# Reading a nanobody interface on a DUF1877 family protein, one mutation at a time

## The target and its site

The target is a DUF1877 family protein from Clostridium; the chain used here may be a single domain of it. DUF stands for "domain of unknown function".

Target sequence: MNFYIGNSIEQLNVDDKNVELDDEMMEYLYSIKEKIPFVAFFTIDPYSDMVVEKNEISDIISMCDYVVKKQRLNDYDESEDIILAIRELNSLCQNALKQSKKIIVIGD

The binder is a nanobody of 113 residues, numbered here straight along the chain.

Starting binder sequence: QVQLQESGGGLVQAGGSLRLSCAASGNPFGINYMGWYRQAPGKEREFVAAIRKNGRTNYADSVKGRFTISRDNAKNTVYLQMNSLKPEDTAVYYCASRRTLYWGQGTQVTVSS

Here is the predicted structure of the unmutated complex.
Amino acid sequence: MNFYIGNSIEQLNVDDKNVELDDEMMEYLYSIKEKIPFVAFFTIDPYSDMVVEKNEISDIISMCDYVVKKQRLNDYDESEDIILAIRELNSLCQNALKQSKKIIVIGD
Amino acid sequence: QVQLQESGGGLVQAGGSLRLSCAASGNPFGINYMGWYRQAPGKEREFVAAIRKNGRTNYADSVKGRFTISRDNAKNTVYLQMNSLKPEDTAVYYCASRRTLYWGQGTQVTVSS
Repeated sequence: MNFYIGNSIEQLNVDDKNVELDDEMMEYLYSIKEKIPFVAFFTIDPYSDMVVEKNEISDIISMCDYVVKKQRLNDYDESEDIILAIRELNSLCQNALKQSKKIIVIGD
Repeated sequence: QVQLQESGGGLVQAGGSLRLSCAASGNPFGINYMGWYRQAPGKEREFVAAIRKNGRTNYADSVKGRFTISRDNAKNTVYLQMNSLKPEDTAVYYCASRRTLYWGQGTQVTVSS
């Protein structure tokens, strides 16, 4: 699924900057979901399109920060691609808040 | 609200090559995740290959190293380059988007020995 900065799907361009999470990345996050105290990300249906409101964006940023810190502290043998994608999602979400915009999720 | 049109199927000798095309129209975000499936007579439809917007690909083990999926975002088109074809590759090939939500009509690929 693909994450874009924007207020509606109709305002997006296909070439806009986005973060993509693939099946491997989603499987990882769901495998540790019970350990993550931030729930907004897990309410996203990866097979549908939706809008993430500004208050939920802050919760997703907190999830991204938590996962990156856990990887550092526990010496996880996770793919560098997964952690890089989580950092890119965090940056996209912070940029959306700076622009006073929402996140648009395009499902698989 | 994605329409998919396959082309490029045909008859080819074993060891030969074909290139399938899948042209998409309608919602431009509906092609962020595109795939190829195939169905041989009397068998279930099976996954062949998929490509994501970021260019990441996934292949069925039976086609790895022989088939290459690619995309041209300017043309809203996904390709399947099929090399070293075998009689076992004989099937109707379907393009799909949104995993399996939208399907094309299919294109026949026949590989003769």

The site has two characters. One part is greasy, built from the target's Tyr4, Leu12, Val14 and Ile106. The other is strongly acidic, with the target's Glu20, Asp22, Asp23, Asp49 and Asp108 close together. At the start, the binder's CDR1 covers the greasy part, while arginines in CDR2 and CDR3 face the acids. Each variant below is built on the best design so far, the incumbent. Every structure and every binding outcome here comes from a prediction model, not from an experiment.

## First probes at CDR1, CDR2 and CDR3

Is it true that mutating Lys53 to Tyr and Arg98 to Lys together would leave binding to the target unaffected? In CDR2, the binder's Lys53 hydrogen-bonds to the target's Val14 backbone and packs against Asn18. In CDR3, its Arg98 forms a salt bridge with the target's Asp49 and packs on Asp108. No, predicted binding drops, and the incumbent stays. The model offers no trustworthy pose, so there are no new contacts to read. Tyr53 gives up a positive charge, which may matter, but the pair can't be separated.

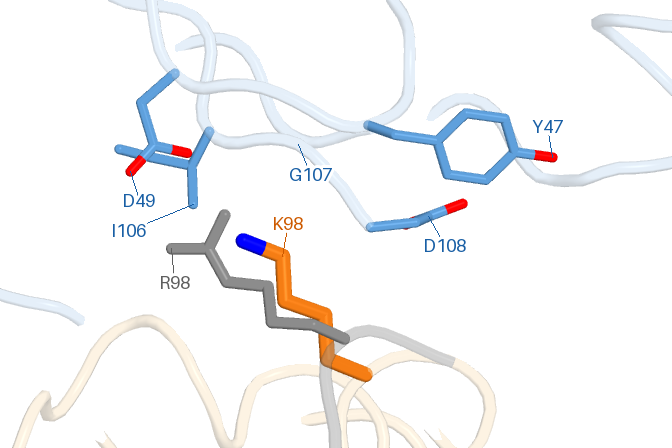
Arg98 to Lys near the target's Asp49, Gly107 and Asp108, with the old side chain in gray, the new one in orange and the target's residues in blue. These views use one predicted model apiece and draw its polar contacts as dashes; the text follows the consensus of the predictions, so the two can differ.

Does the variant with Phe29 to Leu and Lys53 to Arg enhance binding? The binder's Phe29, in CDR1, packs into the target's Tyr4, Leu12, Asn13, Val14 and Ile106; Lys53 sits as before. No, the model expects weaker binding, so neither mutation is kept. The pose is again too uncertain to interpret. Both swaps are conservative, greasy for greasy and positive for positive, so simple chemistry doesn't explain the loss.

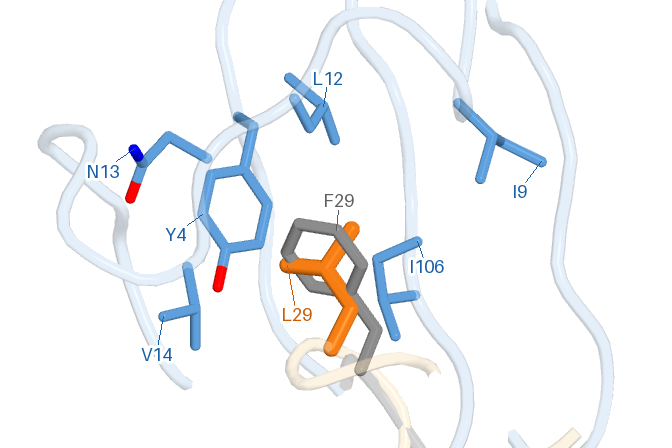
Phe29 to Leu beside the target's Tyr4, Leu12, Val14 and Ile106.

Hey, Lys53 to Gln on its own: good idea or bad idea for binding? The lysine still has its hydrogen bond to the target's Val14 backbone and its packing on Asn18 to lose. Bad idea; predicted binding drops, and Lys53 stays. There is no reliable pose to show what Gln53 touches. Glutamine is polar but uncharged, so losing the positive charge near an acidic site is a plausible reason.

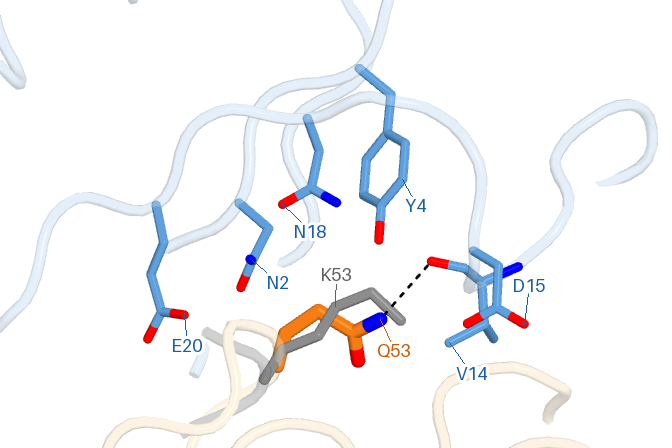
Lys53 to Gln near the target's Val14, Asp15, Asn18 and Glu20.

Is it true that Arg98 to Pro would leave binding unaffected? This is the CDR3 arginine that pairs with the target's Asp49 and packs on Asp108. No, predicted binding falls sharply, and the incumbent is unchanged. The model can't place this variant with confidence either. Proline has no charge to offer Asp49, which probably contributes.

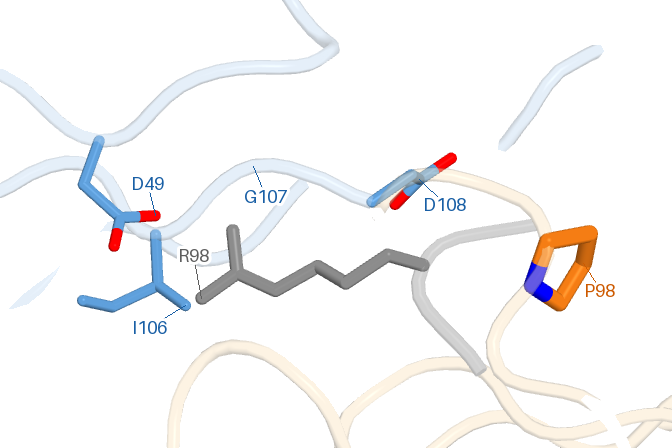
Arg98 to Pro, with the variant laid onto the earlier design's pose, near the target's Asp49, Gly107 and Asp108.

## CDR2 and CDR1 against the strands

Does the Asn54 to Ser variant enhance binding of the binder to the target? The binder's Asn54, in CDR2, meets the target's Glu20 three ways: a hydrogen bond from its backbone, another from its side chain, and packing. Yes, predicted binding improves, and Ser54 is carried forward. Ser54 keeps both hydrogen bonds but not the packing, and the binder's Arg52 loses its salt bridge with Glu20. The contact list is shorter, so it doesn't explain the gain.

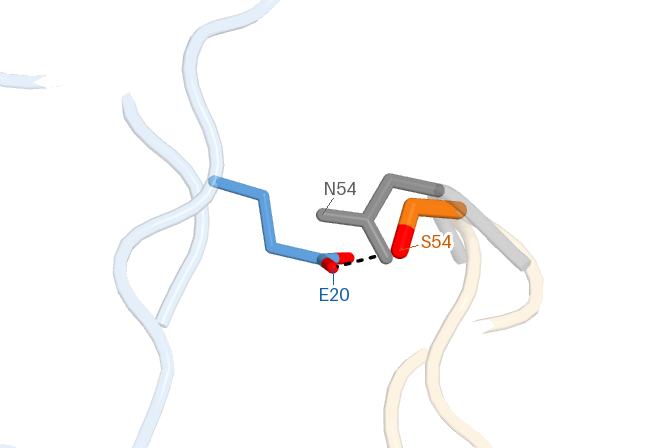
Asn54 to Ser beside the target's Glu20.

Hey, Asn32 to Leu: good idea or bad idea? In the incumbent, the binder's Asn32, in CDR1, only grazes the target's Asn2, Tyr4 and Ile106. Good idea; predicted affinity rises, and Leu32 joins the incumbent. Leu32 now packs on the target's Asn2, Val14 and Ile106, and the binder's Phe29 also reaches Ile9. Nearby, Lys53 trades its hydrogen bonds to Val14 and Glu20 for packing on Val14 and a salt bridge with Asp15, while Ser54 loses its backbone hydrogen bond to Glu20. A greasy side chain probably suits this greasy patch better than a polar one.

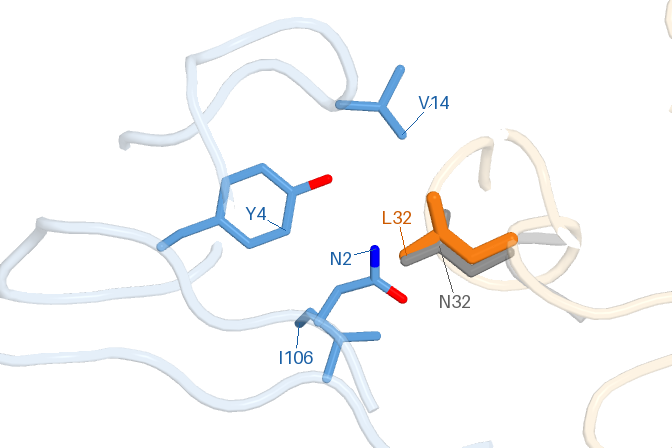
Asn32 to Leu near the target's Asn2, Tyr4, Val14 and Ile106.

Would binding be unaffected by Phe29 to Pro? The binder's Phe29 now packs on six target residues: Tyr4, Ile9, Leu12, Asn13, Val14 and Ile106. No, the predicted drop is large, and Phe29 stays. No dependable pose comes back. Proline is much smaller than phenylalanine, so it likely can't fill the same greasy space.

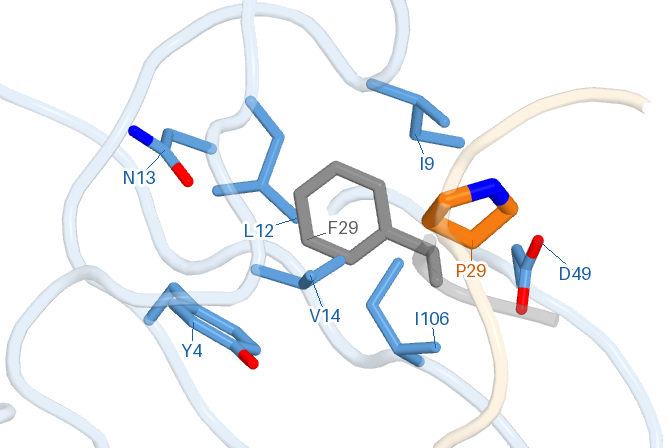
Phe29 to Pro among the target's Tyr4, Ile9, Leu12, Val14 and Ile106.

Does a variant with Lys53 to Arg and Arg98 to Lys enhance binding? The binder's Lys53 packs on the target's Val14 and pairs with Asp15. Its Arg98 pairs with Asp49, hydrogen-bonds to the Gly107 backbone and packs on Asp108. Yes, binding is predicted to improve, and both mutations are carried forward. Arg53 and Lys98 reproduce the contacts of the residues they replace. Both positions keep their positive charge, but the contacts don't show where the gain comes from, or which mutation brings it.

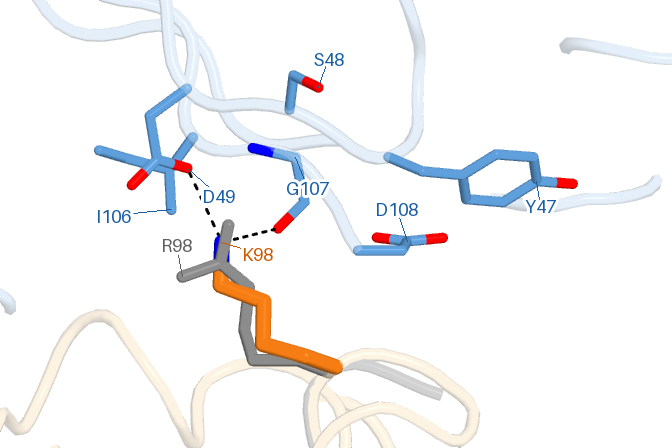
Arg98 to Lys near the target's Asp49, Gly107 and Asp108.

Hey, Ile31 to Leu with Tyr33 to Trp: good or bad for binding? Both residues are in CDR1. The binder's Ile31 has no steady contact with the target, while Tyr33 packs on the target's Asp108. Good idea; the model predicts stronger binding, and the incumbent takes both. Leu31 still has no steady contact, and Trp33 still packs on Asp108. Tryptophan's larger aromatic surface may help, but the two changes came together and the contacts look the same.

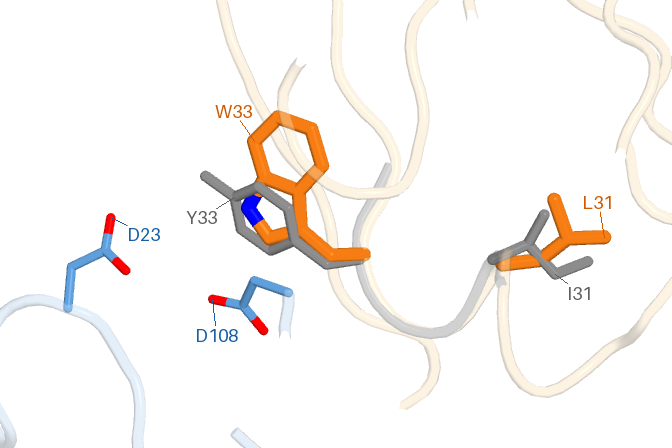
Tyr33 to Trp and Ile31 to Leu, with the target's Asp23 and Asp108.

## CDR2 over the acidic cluster

Is it true that Arg52 to Ser plus Arg99 to His would leave binding unaffected? The binder's Arg52, in CDR2, packs on the target's Glu20 and Asp22 and pairs with Asp23 and Asp108. Its Arg99, in CDR3, also pairs with Asp23 and Asp108, and packs on Tyr47 and Asp108. No, predicted binding drops, and both arginines stay. Ser52 makes only a hydrogen bond to Glu20. His99 keeps the packing on Tyr47 and joins Asp108 backbone to backbone, and the binder's Arg56 gains packing on Glu20. Salt bridges to Asp23 and Asp108 are lost at both positions, a likely cause.

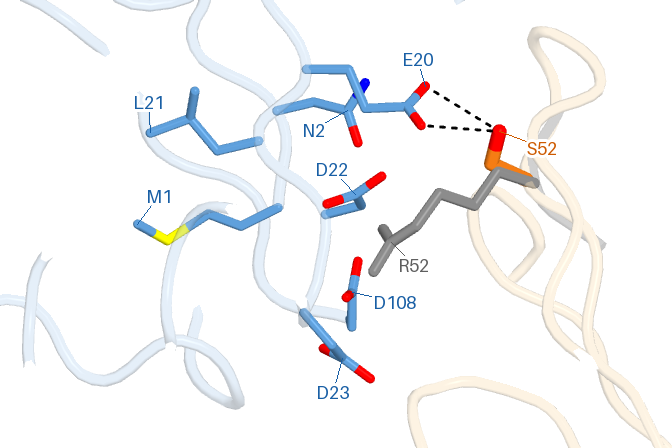
Arg52 to Ser near the target's Glu20, Asp22, Asp23 and Asp108.

Does Arg52 to Ser enhance binding when made alone? The same arginine, with the same four acidic partners, is replaced while Arg99 stays. No, it is predicted to reduce binding, and Arg52 is kept. Ser52 again has just its hydrogen bond to the target's Glu20, and the binder's Arg56 again packs there too. So losing Arg52 is enough to cause a predicted drop, probably because serine is short and uncharged. What His99 adds to the damage remains open.

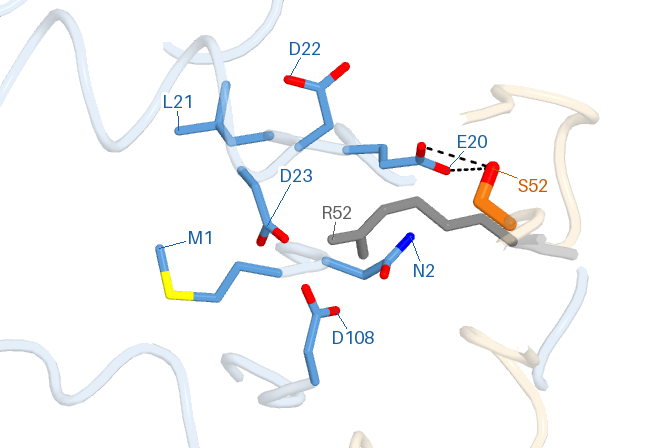
Arg52 to Ser, made alone, near the target's Glu20, Asp22, Asp23 and Asp108.

Hey, how about Arg52 to Phe, a big side chain instead of a small one? At stake are the same packing on the target's Glu20 and Asp22 and the same salt bridges with Asp23 and Asp108. Bad idea; predicted binding falls a long way, and Arg52 remains. Phe52 does pack on Glu20, Asp22 and Asp108, but it pairs with none of them. Size without positive charge seems a poor match for so many acids.

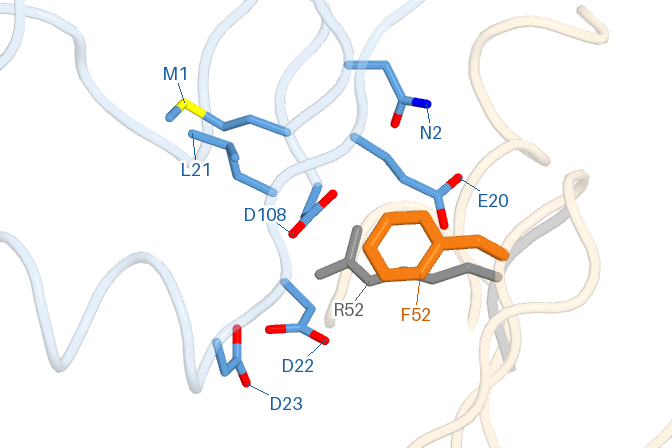
Arg52 to Phe near the target's Glu20, Asp22, Asp23 and Asp108.

Would mutating Ser54 to Pro and Arg56 to Pro leave binding unaffected? Both are in CDR2. The binder's Ser54 hydrogen-bonds to the target's Glu20; Arg56 pairs with Glu20 and Asp22 and packs on Asp22. No, the model predicts a large loss, and neither proline is kept. Pro54 hardly meets Glu20, and Pro56 has no lasting contact. The binder's Arg52 regains Glu20 but loses Asp23, and Trp33 comes off Asp108. Losing Arg56's charge is a likely factor, though the two prolines can't be judged separately.

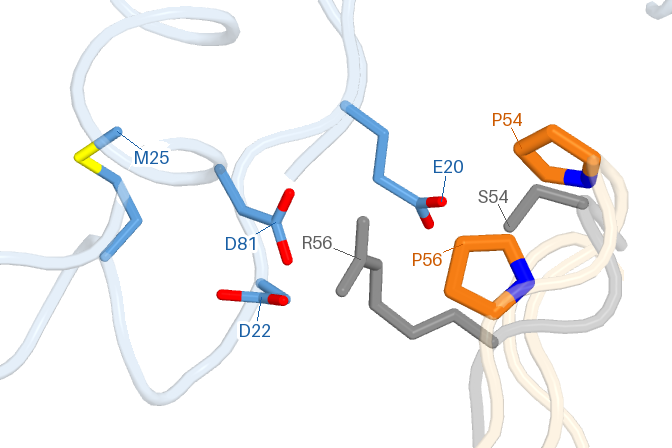
Arg56 to Pro and Ser54 to Pro, with the target's Glu20, Asp22, Met25 and Asp81.

Does Asn58 to Arg enhance binding? The binder's Asn58, at the end of CDR2, makes only glancing contact with the target's Asp23. No, predicted binding is essentially unaltered, and the incumbent keeps Asn58. Arg58 packs on Asp23 and forms salt bridges with Asp23 and Glu27. On paper that is a clear gain in contacts, and they don't explain why the prediction stays flat.

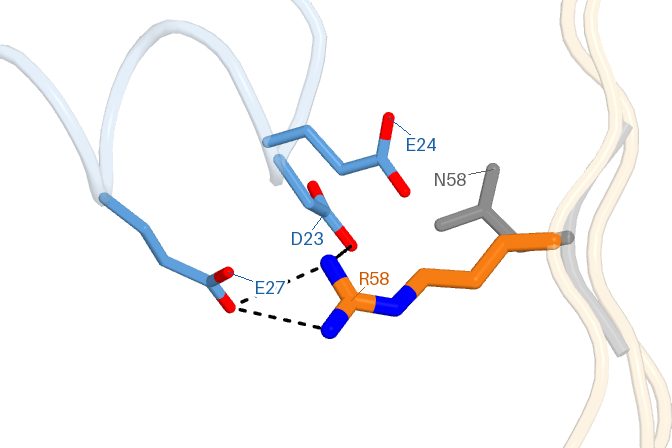
Asn58 to Arg near the target's Asp23, Glu24 and Glu27.

## CDR3 and the outer edge of CDR1

Hey, Lys98 to His: good idea or bad idea? The incumbent's Lys98 pairs with the target's Asp49, hydrogen-bonds to the Gly107 backbone and packs on Asp108. Bad idea; binding is predicted to drop, and Lys98 stays. His98 hydrogen-bonds to the backbones of Gly107 and Asp108 and packs on both, but the salt bridge with Asp49 is gone. Histidine is mostly uncharged at neutral pH, which may be why it falls short.

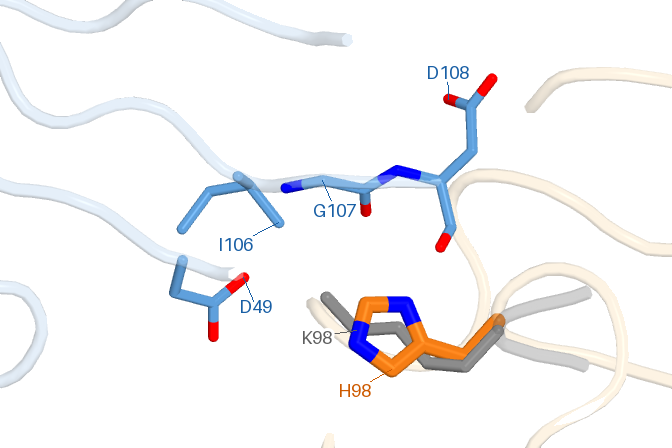
Lys98 to His near the target's Asp49, Gly107 and Asp108.

Is it true that Pro28 to Leu would leave binding unaffected? The binder's Pro28, in CDR1, packs on the target's Val14. Yes, the predicted effect is close to nil, and Pro28 is retained. Leu28 packs on Val14 just as proline did. One greasy side chain seems to stand in for another here.

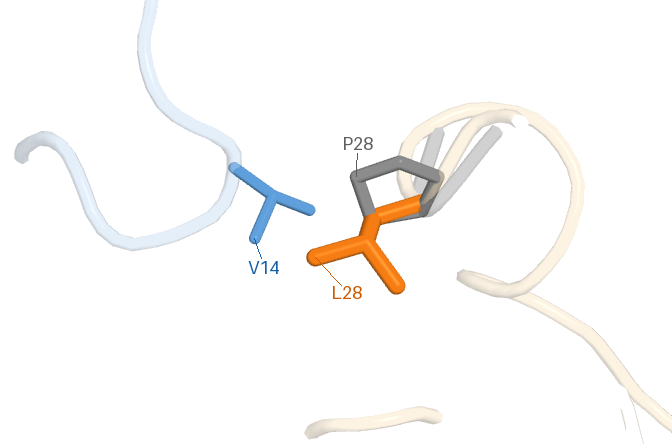
Pro28 to Leu beside the target's Val14.

Does combining Pro28 to Tyr with Arg99 to Tyr enhance binding? The binder's Pro28 packs on the target's Val14, while Arg99 pairs with Asp23 and Asp108 and packs on Tyr47 and Asp108. No, it is predicted to reduce binding severely, and the incumbent stands. Tyr28 has only slight contact with Val14, and Tyr99 offers a single hydrogen bond to Asp49. The binder's Trp33 also loses Asp108, and Arg52 its packing on Asp22. The missing charge at position 99 is a reasonable suspect, but the tyrosines were not tried apart.

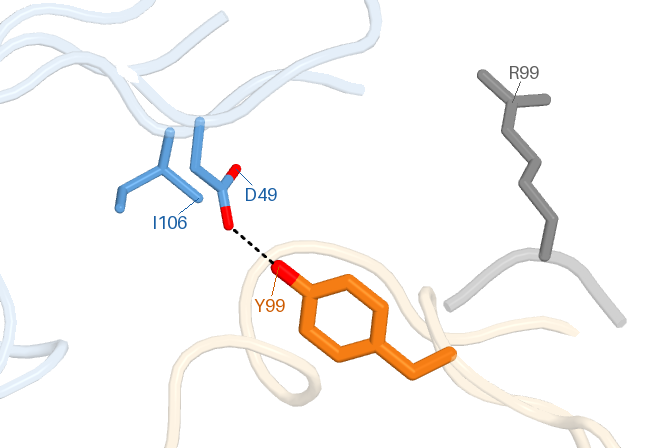
Arg99 to Tyr near the target's Asp49 and Ile106, with the old binder laid onto the new pose.

Hey, Phe29 to Leu, this time alone: good or bad for binding? The binder's Phe29 packs on the target's Tyr4, Ile9, Leu12, Asn13, Val14 and Ile106. Neither, really; predicted binding holds about steady, and Phe29 stays. Leu29 keeps Tyr4, Leu12, Val14 and Ile106 but gives up Ile9 and Asn13, while the binder's Arg56 gains a salt bridge with Asp81. Leucine is probably still bulky and greasy enough for this patch.

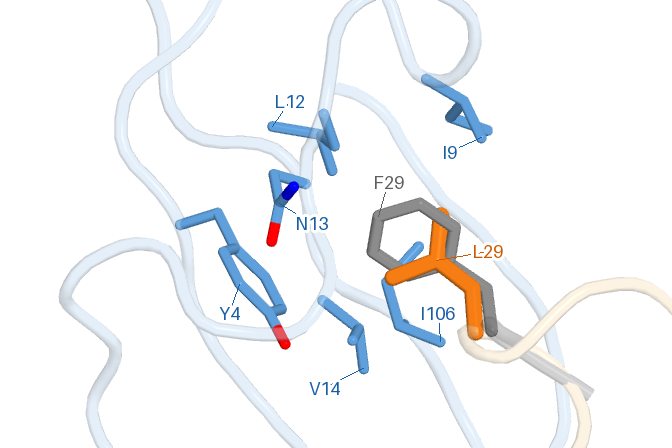
Phe29 to Leu among the target's Tyr4, Ile9, Leu12, Asn13, Val14 and Ile106.

Would Lys98 to Asn leave binding unaffected? Once more the target's Asp49, the Gly107 backbone and Asp108 are the partners at stake. No, predicted binding drops, and Lys98 is kept. Asn98 only packs on Asp108. Asparagine is shorter than lysine and carries no charge, which fits the loss of the Asp49 salt bridge.

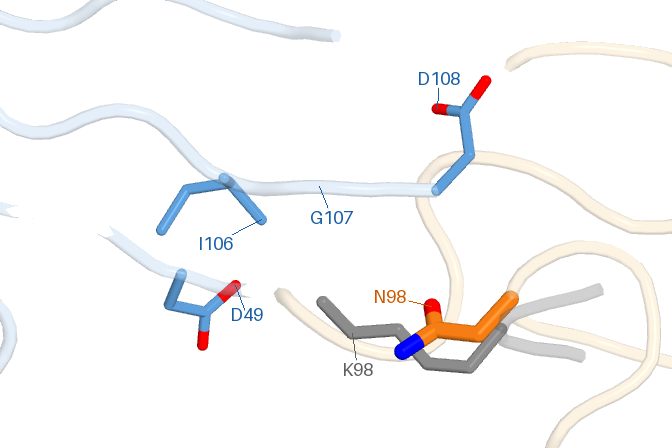
Lys98 to Asn near the target's Asp49, Gly107 and Asp108.

The overall best is therefore the incumbent that took in Ile31 to Leu and Tyr33 to Trp. It also carries Asn32 to Leu, Lys53 to Arg, Asn54 to Ser and Arg98 to Lys, and its predicted binding is far better than the starting design's.

Final binder sequence: QVQLQESGGGLVQAGGSLRLSCAASGNPFGLLWMGWYRQAPGKEREFVAAIRRSGRTNYADSVKGRFTISRDNAKNTVYLQMNSLKPEDTAVYYCASKRTLYWGQGTQVTVSS

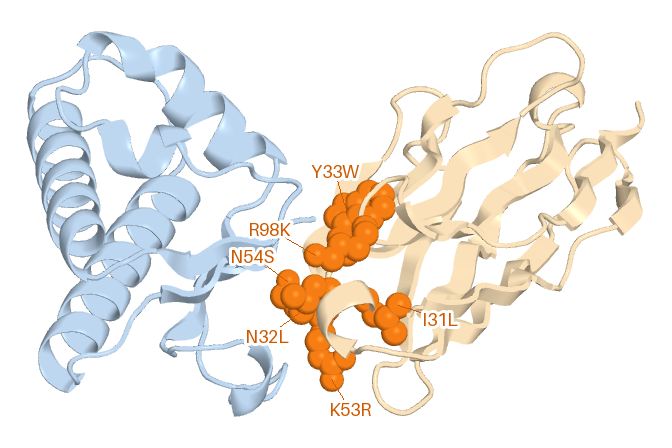
The whole final complex, with the target in pale blue, the binder in pale orange and the side chains that differ from the start as orange spheres.

## What this target wants from a binder

The predictions favor a binder that matches the site's two halves. Against the target's Tyr4, Leu12, Val14 and Ile106, they favor greasy side chains from CDR1. Position 29 wants bulk: phenylalanine and, in the later design, leucine serve about equally, while proline fares far worse. Position 32 does better with leucine than asparagine, and position 28 accepts proline or leucine. Tryptophan at 33 belongs to the best design, but its own share is unproven.

Against the acids, the predictions favor positive charge. Arginine at 52 is the clearest case, since both serine and phenylalanine cost binding. Position 98 works with arginine or lysine, whereas proline, histidine and asparagine all do worse. At 53, lysine and arginine both appear in improved designs, and glutamine loses ground. Arginines at 56 and 99 look valuable too, though they were replaced only alongside other changes. Serine at 54 is favored over asparagine for reasons the contacts don't show.

What to avoid, then, is uncharged side chains where the binder meets Asp23, Asp49 and Asp108, and proline at 29 or 98. Extra charge isn't automatically rewarded either: arginine at 58 adds salt bridges without any predicted gain.